The site considered here, on an HPr domain-containing protein, posed a problem of mixed chemistry. Its helices exposed aliphatic side chains, while the adjoining loops presented lysines, arginines and polar backbone groups. An antibody Fv had to cover the greasy surface without stripping water from polar groups that it could not partner.

The target sequence was: MDNKLTFQLKVESQLRIDQVIKINQLSKSYDGKISLLTKNNSIINTANLPSLITYLLTVKNGHVLNINIEGPFPQLKQYDLEQICSSAVVRKSHPALQPAMKVKIQ

The starting Fv was: VH: EVQLVQSGAEVKKPGSSVKVSCKASGGTISNYLTSWVRQAPGQGLEWMGVILPLFDVINYAQKFQGRVTITADESTSTAYMELSSLRSEDTAVYYCARREFDYTVVDSWGQGTLVTVSS VL: NFMLTQPHSVSESPGKTVTISCTRSSGNIGDNDVQWYQQRPGSAPTTVIYEDDKRPSGVPDRFSGSIDSSSNSASLTISGLKTEDEADYYCQSIDEGSPVYVFGGGTKLTVL

In silico complex, binder last:
């Protein structure tokens, strides 16, 4: 029987591209589903990167994300998400996110 | 320091199409949101749509859905906006504006491209 | 969708303070970032306020932004008015769930 967990996660600083990619990768590797619930009752599947990006473009700093996790060990995924979103990093170029690498790499 | 340089003014007939270019000098466009905003004579700013090339994100204002196509050529650092089925009310200055995804401030605007639609 | 309503025009004397309002028709003004743009005649817009109350580098500190949740509005305040501040001013916000930018109708500031 699948476990379910719904919780809120405050976004205290603006999410960077590297954080969004980590959320997407976490969701894709999970044997379950990680979703965002919007104020208008839409469901955003975090494994769908274009949908995730499109939603996060509208999120204000200090906004509270409503998250639903369905699958095994949802508390571990909650912890992983909290770590990704709370990470403080010095702003630098992201080698994996360099524009030429995405559009030019086979 | 990055400049957005747009293509020159155009005069078009009703029913035709126009394609405006916006080149980012000295930079890339892949991780930037490039928006297209127009301004009819004596009127306010009107958002048309946006592209974020790195993730293939494209969104259009409902008013222009079906008539506007926004594209990007990452090898030339150039964004394009094509508006079809032109009418006289499409006469406007068309701007490109961009911001990096990681920041919310629009960090540059193109100089604008006047498109005049007249018979 | 929502609308952002601005006064059509405002005027004030040099050295004084002016406030330009931007009222959101539905949803909460505080849920999404508000930007303010300045546009001088014949020029492209430039950003004077982003993320409600922040100034880009090079924008003087006499420009300030604020949010009033009780009136569901944003405000641009310009103190110590100079004749060079005479321009059109636009507020802008974004619709939740879609990167659809919404502009206010614009306010013509005259410095008399």
């Amino acid at each position: 029987m699948d476990n379910k967990l719904t919780f809120q996660l405050k976004v205290e600083s603006q999410l960077r591209i590297d954080q969004v990619i980590k959320i997407n990768q976490l969701s894709k590797s999970y044997d379950g589903k990680i979703s965002l619930l919007t104020k208008n009752n839409s469901i955003i599947n975090t494994a769908n990167l274009p949908s995730l990006i499109t939603y996060l473009l509208t999120v204000k700093n200090g906004h509270v994300l409503n998250i639903n996790i369905e699958g095994p060990f949802p508390q571990l995924k909650q912890y992983d998400l909290e770590q990704i979103c709370s990470s403080a990093v010095v702003r630098k170029s992201h080698p994996a996110l360099q524009p030429a690498m995405k559009v030019k790499i086979q | 320091e990055v400049q957005l340089v747009q293509s020159g003014a155009e005069v078009k007939k009703p029913g035709s199409s126009v394609k405006v270019s916006c080149k980012a000098s000295g930079g890339t466009i892949s991780n930037y949101l490039t928006s297209w905003v127009r301004q009819a004579p004596g009127q306010g700013l009107e958002w048309m749509g946006v592209i974020l090339p790195l993730f293939d994100v494209i969104n259009y204002a409902q008013k222009f859905q079906g008539r506007v196509t926004i594209t990007a050529d990452e090898s030339t650092s150039t964004a394009y906006m094509e508006l079809s089925s032109l009418r006289s009310e499409d006469t406007a200055v068309y701007y490109c504006a961009r911001r990096e995804f990681d920041y919310t401030v629009v960090d540059s605007w193109g100089q604008g491209t006047l498109v005049t639609v007249s018979s | 969708n929502f609308m952002l309503t601005q006064p059509h025009s405002v005027s004030e004397s040099p050295g004084k303070t002016v406030t330009i309002s931007c009222t959101r028709s539905s949803g909460n003004i505080g849920d999404n970032d508000v930007q303010w743009y300045q546009q001088r005649p014949g020029s492209a817009p430039t950003t004077v306020i982003y993320e409600d109350d922040k100034r880009p580098s090079g924008v003087p500190d006499r420009f300030s932004g604020s949010i009033d949740s009780s009136s569901n509005s944003a405000s641009l305040t310009i103190s110590g008015l100079k004749t060079e501040d005479e321009a059109d001013y636009y507020c802008q916000s974004i619709d939740e769930g879609s990167p659809v930018y919404v502009f206010g109708g614009g306010t013509k500031l005259t410095v008399l």

All structures and changes in binding described here were computed, and none was measured. Numbering ran sequentially along each chain rather than by an antibody convention. Each mutant was compared with the baseline, the best design up to that point.

## Mutant 1

Heavy-chain R99->H altered a CDR-H3 arginine that only grazed target L57. The mutant was a far poorer predicted binder and could not be placed reliably on the target. So slight a contact did not explain the loss; the arginine may have supported its own loop.

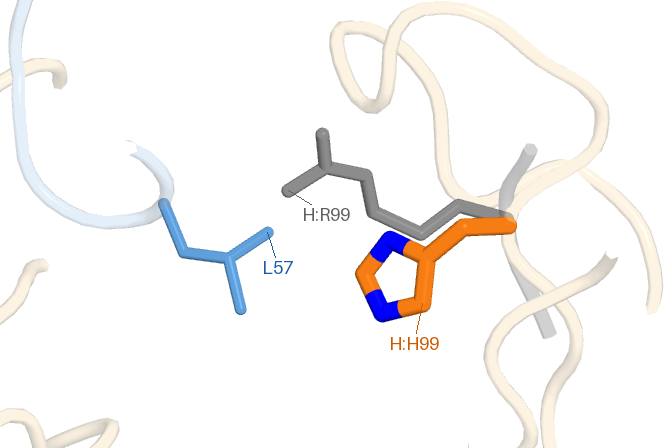
Heavy-chain R99->H overlaid on the baseline pose near target L57, with the old side chain gray, the new one orange and target residues blue. Each close-up shows one of several predicted models, with close polar atoms joined by dashes; a bond that most other predictions lack is treated as absent in the text.

## Mutant 2

Light-chain G30->D added a carboxylate in CDR-L1, where the glycine backbone hydrogen-bonded to target K60. Predicted affinity was essentially unchanged, and the mutation was not kept. Aspartate preserved the bond, which presumably needed no particular side chain.

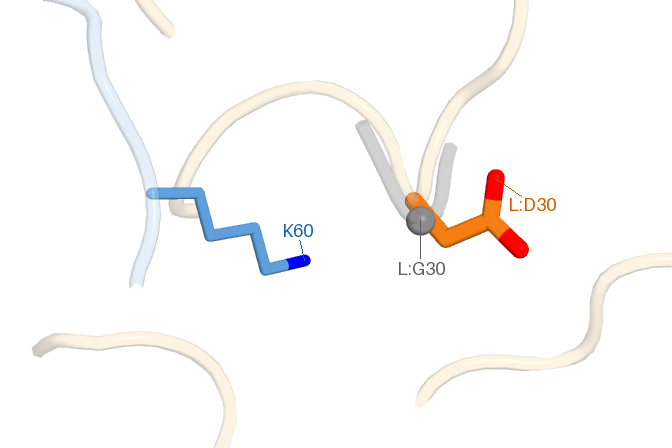
Light-chain G30->D beside target K60.

## Mutant 3

In CDR-H2, heavy-chain L52->Q replaced a leucine in marginal contact with target I53. This was expected to reduce affinity sharply. No dependable bound structure emerged, possibly because a polar amide was ill suited to the edge of a hydrophobic patch.

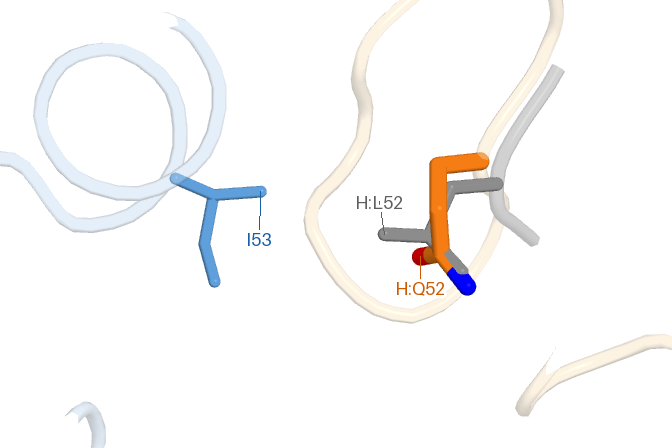
Heavy-chain L52->Q overlaid on the baseline pose near target I53.

## Mutant 4

Light-chain D33->L removed a CDR-L1 carboxylate that lay just within reach of target K60. The mutant was expected to be a much weaker binder, and its placement was uncertain. Even loosely paired, the aspartate may have offered the lysine an electrostatic attraction that leucine could not.

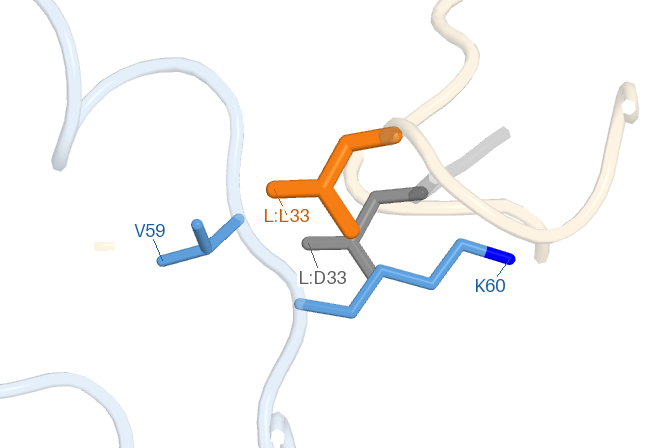
Light-chain D33->L with target V59 and K60.

## Mutant 5

Heavy-chain F55->I was combined with light-chain D31->F and G97->Y. The phenylalanine had rested against target I17, I21, L49 and I53, the aspartate had formed a salt bridge with target K39, and the glycine backbone had hydrogen-bonded to target T58. The result was a far poorer predicted binder with no clear binding mode. Reduced hydrophobic coverage, a lost charge pair or crowding by tyrosine could each have contributed.

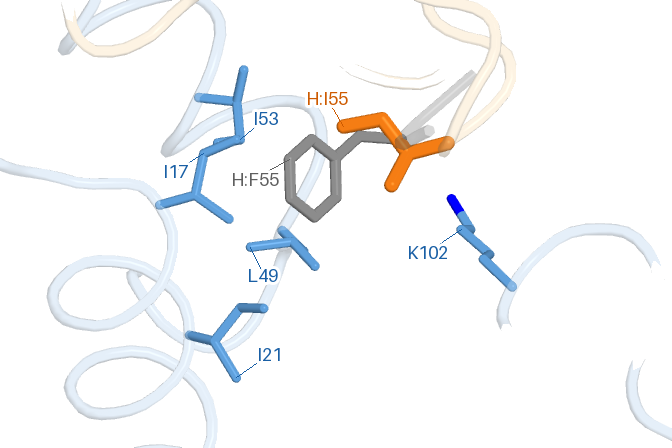
Heavy-chain F55->I overlaid on the baseline pose among target I17, I21, L49 and I53.

## Mutant 6

Heavy-chain D56->Y and D102->N accompanied light-chain D95->N. The first aspartate had no persistent contact, the second lay against target R16 and hydrogen-bonded to the target I17 backbone, and the third brushed target T58. Expected affinity stayed about level, so the baseline stood.

The new residues only skimmed the target, at P50, Q14 through I17, and T58 respectively, and light-chain P99 lost its packing against target L57. None of these charges appeared essential, although opposing effects could have cancelled.

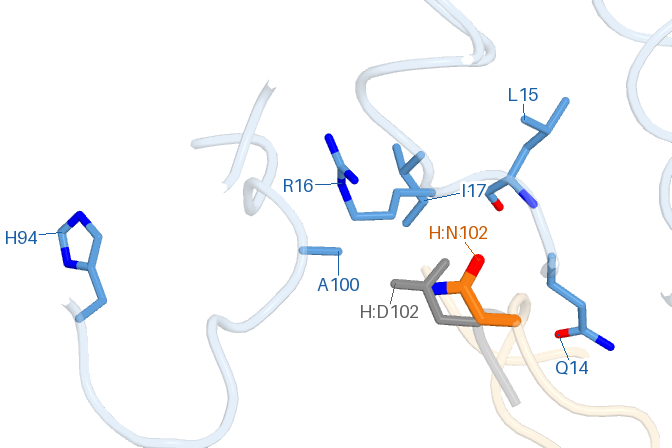
Heavy-chain D102->N near target Q14, L15, R16 and I17.

## Mutant 7

Heavy-chain D102->G removed the side chain that met target R16 and the I17 backbone. The mutant was a comparable predicted binder and was not adopted. The glycine backbone hydrogen-bonded to target R91, light-chain S57 bonded to the target Q98 backbone, and light-chain E96 lost its packing against target Y55. These gains and losses may have balanced.

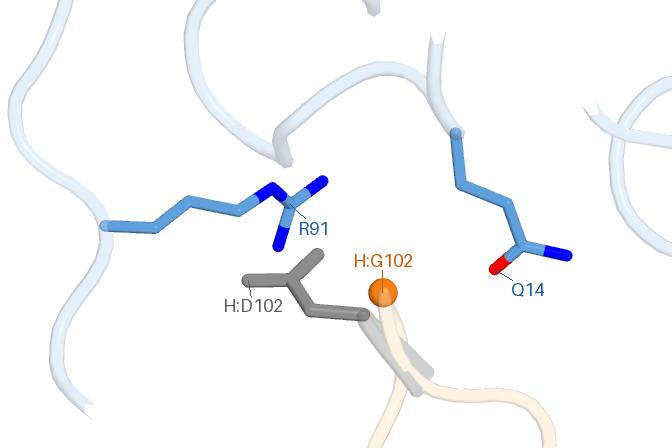
Heavy-chain D102->G near target Q14 and R91, with the baseline overlaid on the new pose.

## Mutant 8

Heavy-chain L33->H and D102->E were made with light-chain D33->P. On the target, the leucine had packed against L57, the heavy-chain aspartate had engaged R16 and I17, and the light-chain aspartate had grazed K60. Together the mutations were expected to reduce affinity, and the bound geometry was unresolved. Added polarity beside target L57 or a proline-constrained CDR-L1 lacking its carboxylate seemed plausible causes, but no mutation was isolated.

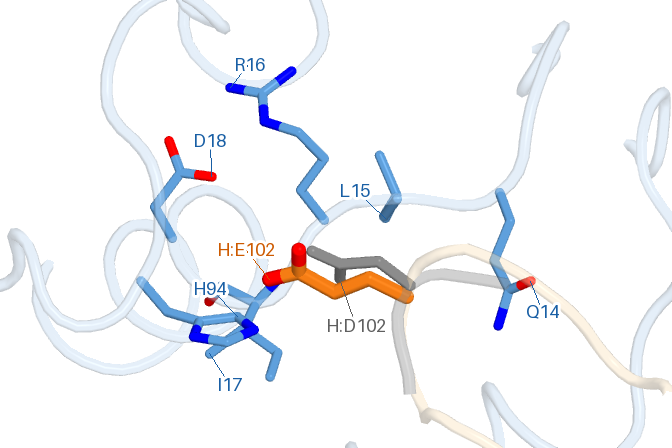
Heavy-chain D102->E near target R16, I17 and D18.

## Mutant 9

Heavy-chain L52->I joined light-chain N32->L and D52->P. The original residues had, respectively, brushed target I53, hydrogen-bonded to the target T58 backbone and formed a salt bridge with target K60. A much weaker binder was expected, and no trustworthy complex was obtained. Neither new light-chain side chain could reproduce those polar interactions, though altered loop shape or branching near target I53 might also have mattered.

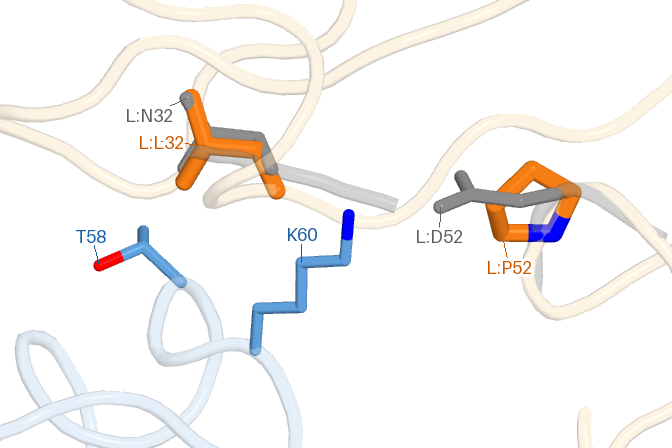
Light-chain N32->L and D52->P overlaid on the baseline pose near target T58 and K60.

## Mutant 10

Heavy-chain Y103->S removed a CDR-H3 ring that lightly touched target Q14 and R91. Little change in affinity was expected, and the tyrosine was retained. Serine kept only a faint contact with target Q14, suggesting that the ring contributed little in this baseline.

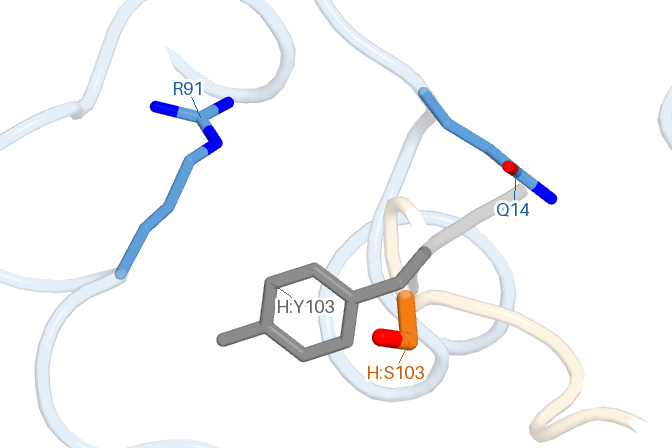
Heavy-chain Y103->S with target Q14 and R91.

## Mutant 11

Heavy-chain D56->E and F101->S were introduced with light-chain G30->W. The aspartate had no regular partner, the phenylalanine had nestled among target I17, V20, I53 and L57, and the glycine backbone had bonded to target K60. The combination was expected to reduce affinity greatly and gave no credible docked arrangement. Loss of the ring from the hydrophobic patch was the likeliest explanation, although the other mutations could not be excluded.

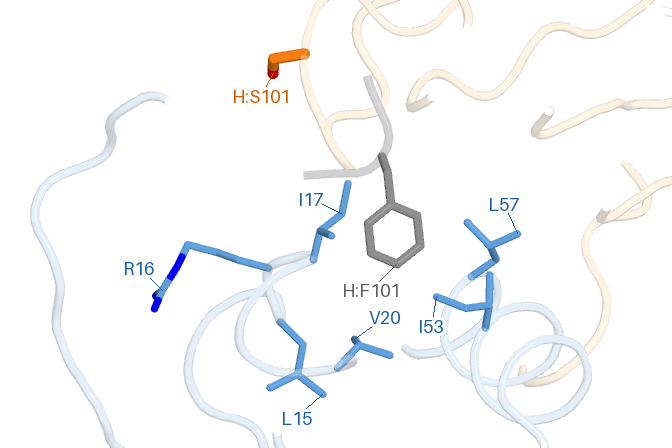
Heavy-chain F101->S overlaid on the baseline pose among target I17, V20, I53 and L57.

## Mutant 12

Light-chain E96->Y replaced a CDR-L3 glutamate lying against target K39 and Y55. This mutant was a far poorer predicted binder, without a well-defined position on the target. A flexible acid probably suited the lysine's surroundings better than a bulky, neutral ring.

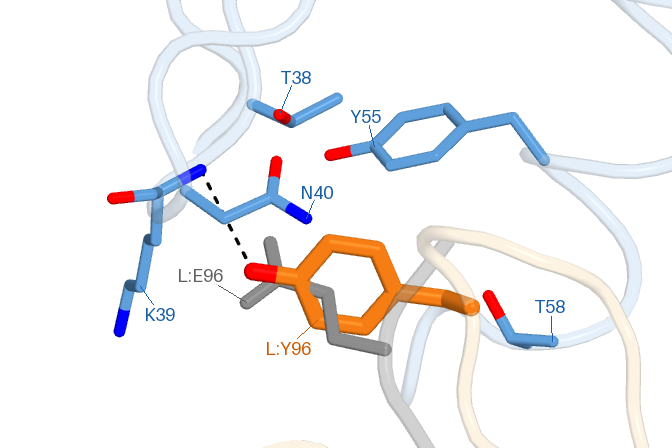
Light-chain E96->Y with target T38, K39, N40, Y55 and T58.

## Mutant 13

Heavy-chain S30->W enlarged a CDR-H1 residue that had no lasting target contact. Predicted binding was much the same, and the baseline was kept. Tryptophan lay against target K102, but this peripheral contact was perhaps too exposed to add much.

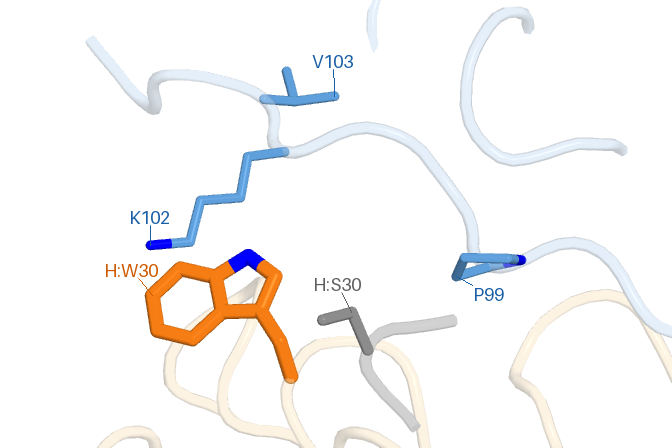
Heavy-chain S30->W near target P99, K102 and V103.

## Mutant 14

Light-chain G97->S altered the CDR-L3 glycine whose backbone bonded to target T58. The mutation was expected to enhance affinity and was carried into a new baseline.

Serine merely grazed target N40, and the backbone bond disappeared. Light-chain E96 shifted its packing from target K39 and Y55 to T58, while heavy-chain F101 gained contact with target R16. The benefit may therefore have come from a resettling of the interface around a less flexible loop, more than from the serine's own contact.

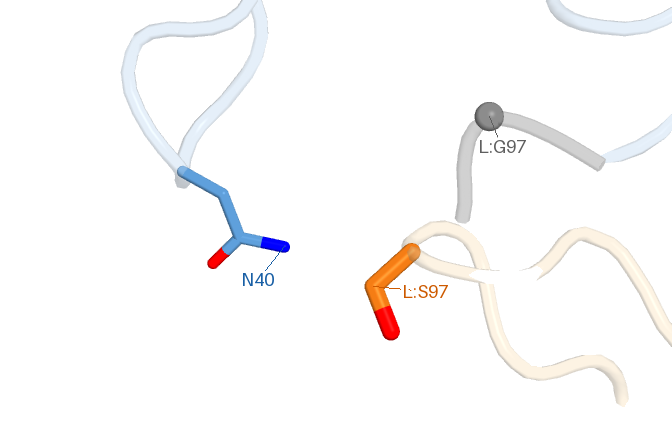
Light-chain G97->S near target N40, with the preceding baseline overlaid on the new pose.

## Mutant 15

Heavy-chain V106->P changed a CDR-H3 residue with no consistent target contact. The mutant was expected to be a weaker binder than the new baseline and was dropped.

Proline likewise stayed clear of the target. Heavy-chain F101 gained a backbone hydrogen bond to target Q14 but lost its packing against target R16, and heavy-chain D102 gained packing against target I17 as heavy-chain L54 lost it. Proline probably acted indirectly, by reshaping the loop.

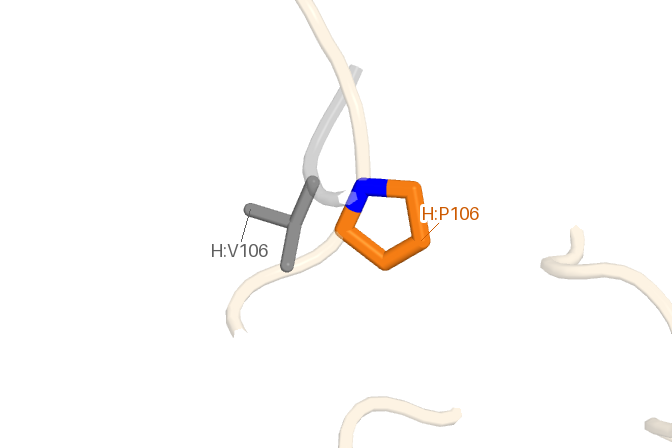
Heavy-chain V106->P, with no target residue near enough to be drawn.

## Mutant 16

Heavy-chain I58->T was combined with light-chain N32->G and I94->T. The heavy-chain isoleucine had no stable contact, the asparagine had bonded to the target T58 backbone, and the light-chain isoleucine had packed against that same threonine. The mutant was a better predicted binder, and all three mutations were kept.

Heavy-chain T58 remained out of contact, light-chain G32 brushed target K60, and light-chain T94 still met target T58. Light-chain D33 gained a salt bridge with target K60 and a hydrogen bond to the target N61 backbone. Meanwhile, light-chain G30 lost its bond to target K60, light-chain E96 and P99 lost packing against target T58 and T54 respectively, and heavy-chain D102 approached the like charge of target D18. Glycine may have freed the neighbouring aspartate to engage the lysine, but no single mutation could be credited.

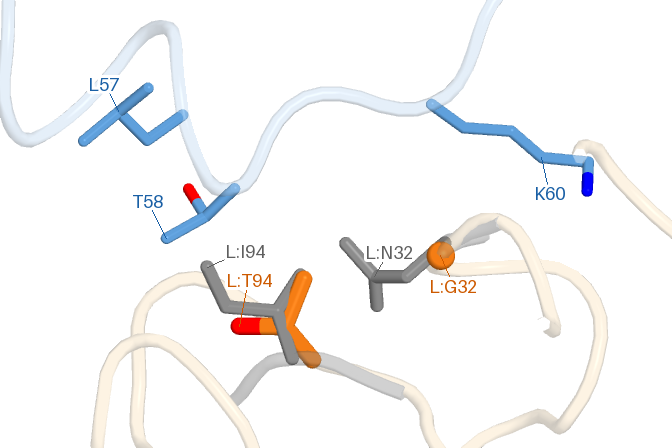
Light-chain I94->T and N32->G with target L57, T58 and K60.

## The resulting design and the site's preferences

Mutant 16 was the best design overall, carrying heavy-chain I58->T and light-chain N32->G, I94->T and G97->S. It was expected to be a far stronger binder than the starting Fv, although its interface was modelled with only moderate confidence.

Its sequence was: VH: EVQLVQSGAEVKKPGSSVKVSCKASGGTISNYLTSWVRQAPGQGLEWMGVILPLFDVTNYAQKFQGRVTITADESTSTAYMELSSLRSEDTAVYYCARREFDYTVVDSWGQGTLVTVSS VL: NFMLTQPHSVSESPGKTVTISCTRSSGNIGDGDVQWYQQRPGSAPTTVIYEDDKRPSGVPDRFSGSIDSSSNSASLTISGLKTEDEADYYCQSTDESSPVYVFGGGTKLTVL

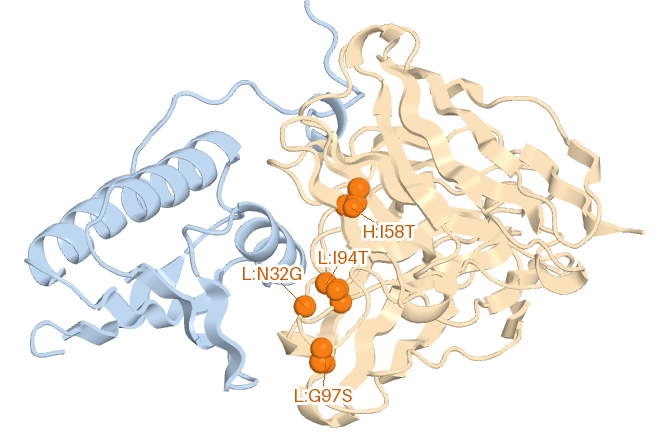
The whole final complex, with the target pale blue, the binder pale orange and side chains differing from the start as orange spheres.

The predictions favored a hydrophobic heavy-chain surface over the target's helices. Heavy-chain F55 and F101, flanked by aliphatic L33, L52, L54 and V57 on the same chain, covered the patch around target I17, I53 and L57. The case for the two rings rested on their contacts and on combined mutants, since neither was changed alone.

Opposite the target's loops, the predictions favored light-chain acids: D31 for target K39, D33 and D52 for target K60, and E96 for hydrogen bonds along target T38 to N40. Small residues suited light-chain positions 32, 94 and 97, with only serine 97 supported by a single mutation.

The changes to avoid were a polar amide at heavy-chain 52, histidine at heavy-chain 99, proline at heavy-chain 106, and greasy or aromatic replacements for the light-chain acids. Heavy-chain positions 30, 102 and 103 tolerated some substitution without predicted gain, but sparse target contact alone was no sign that a residue could safely be changed.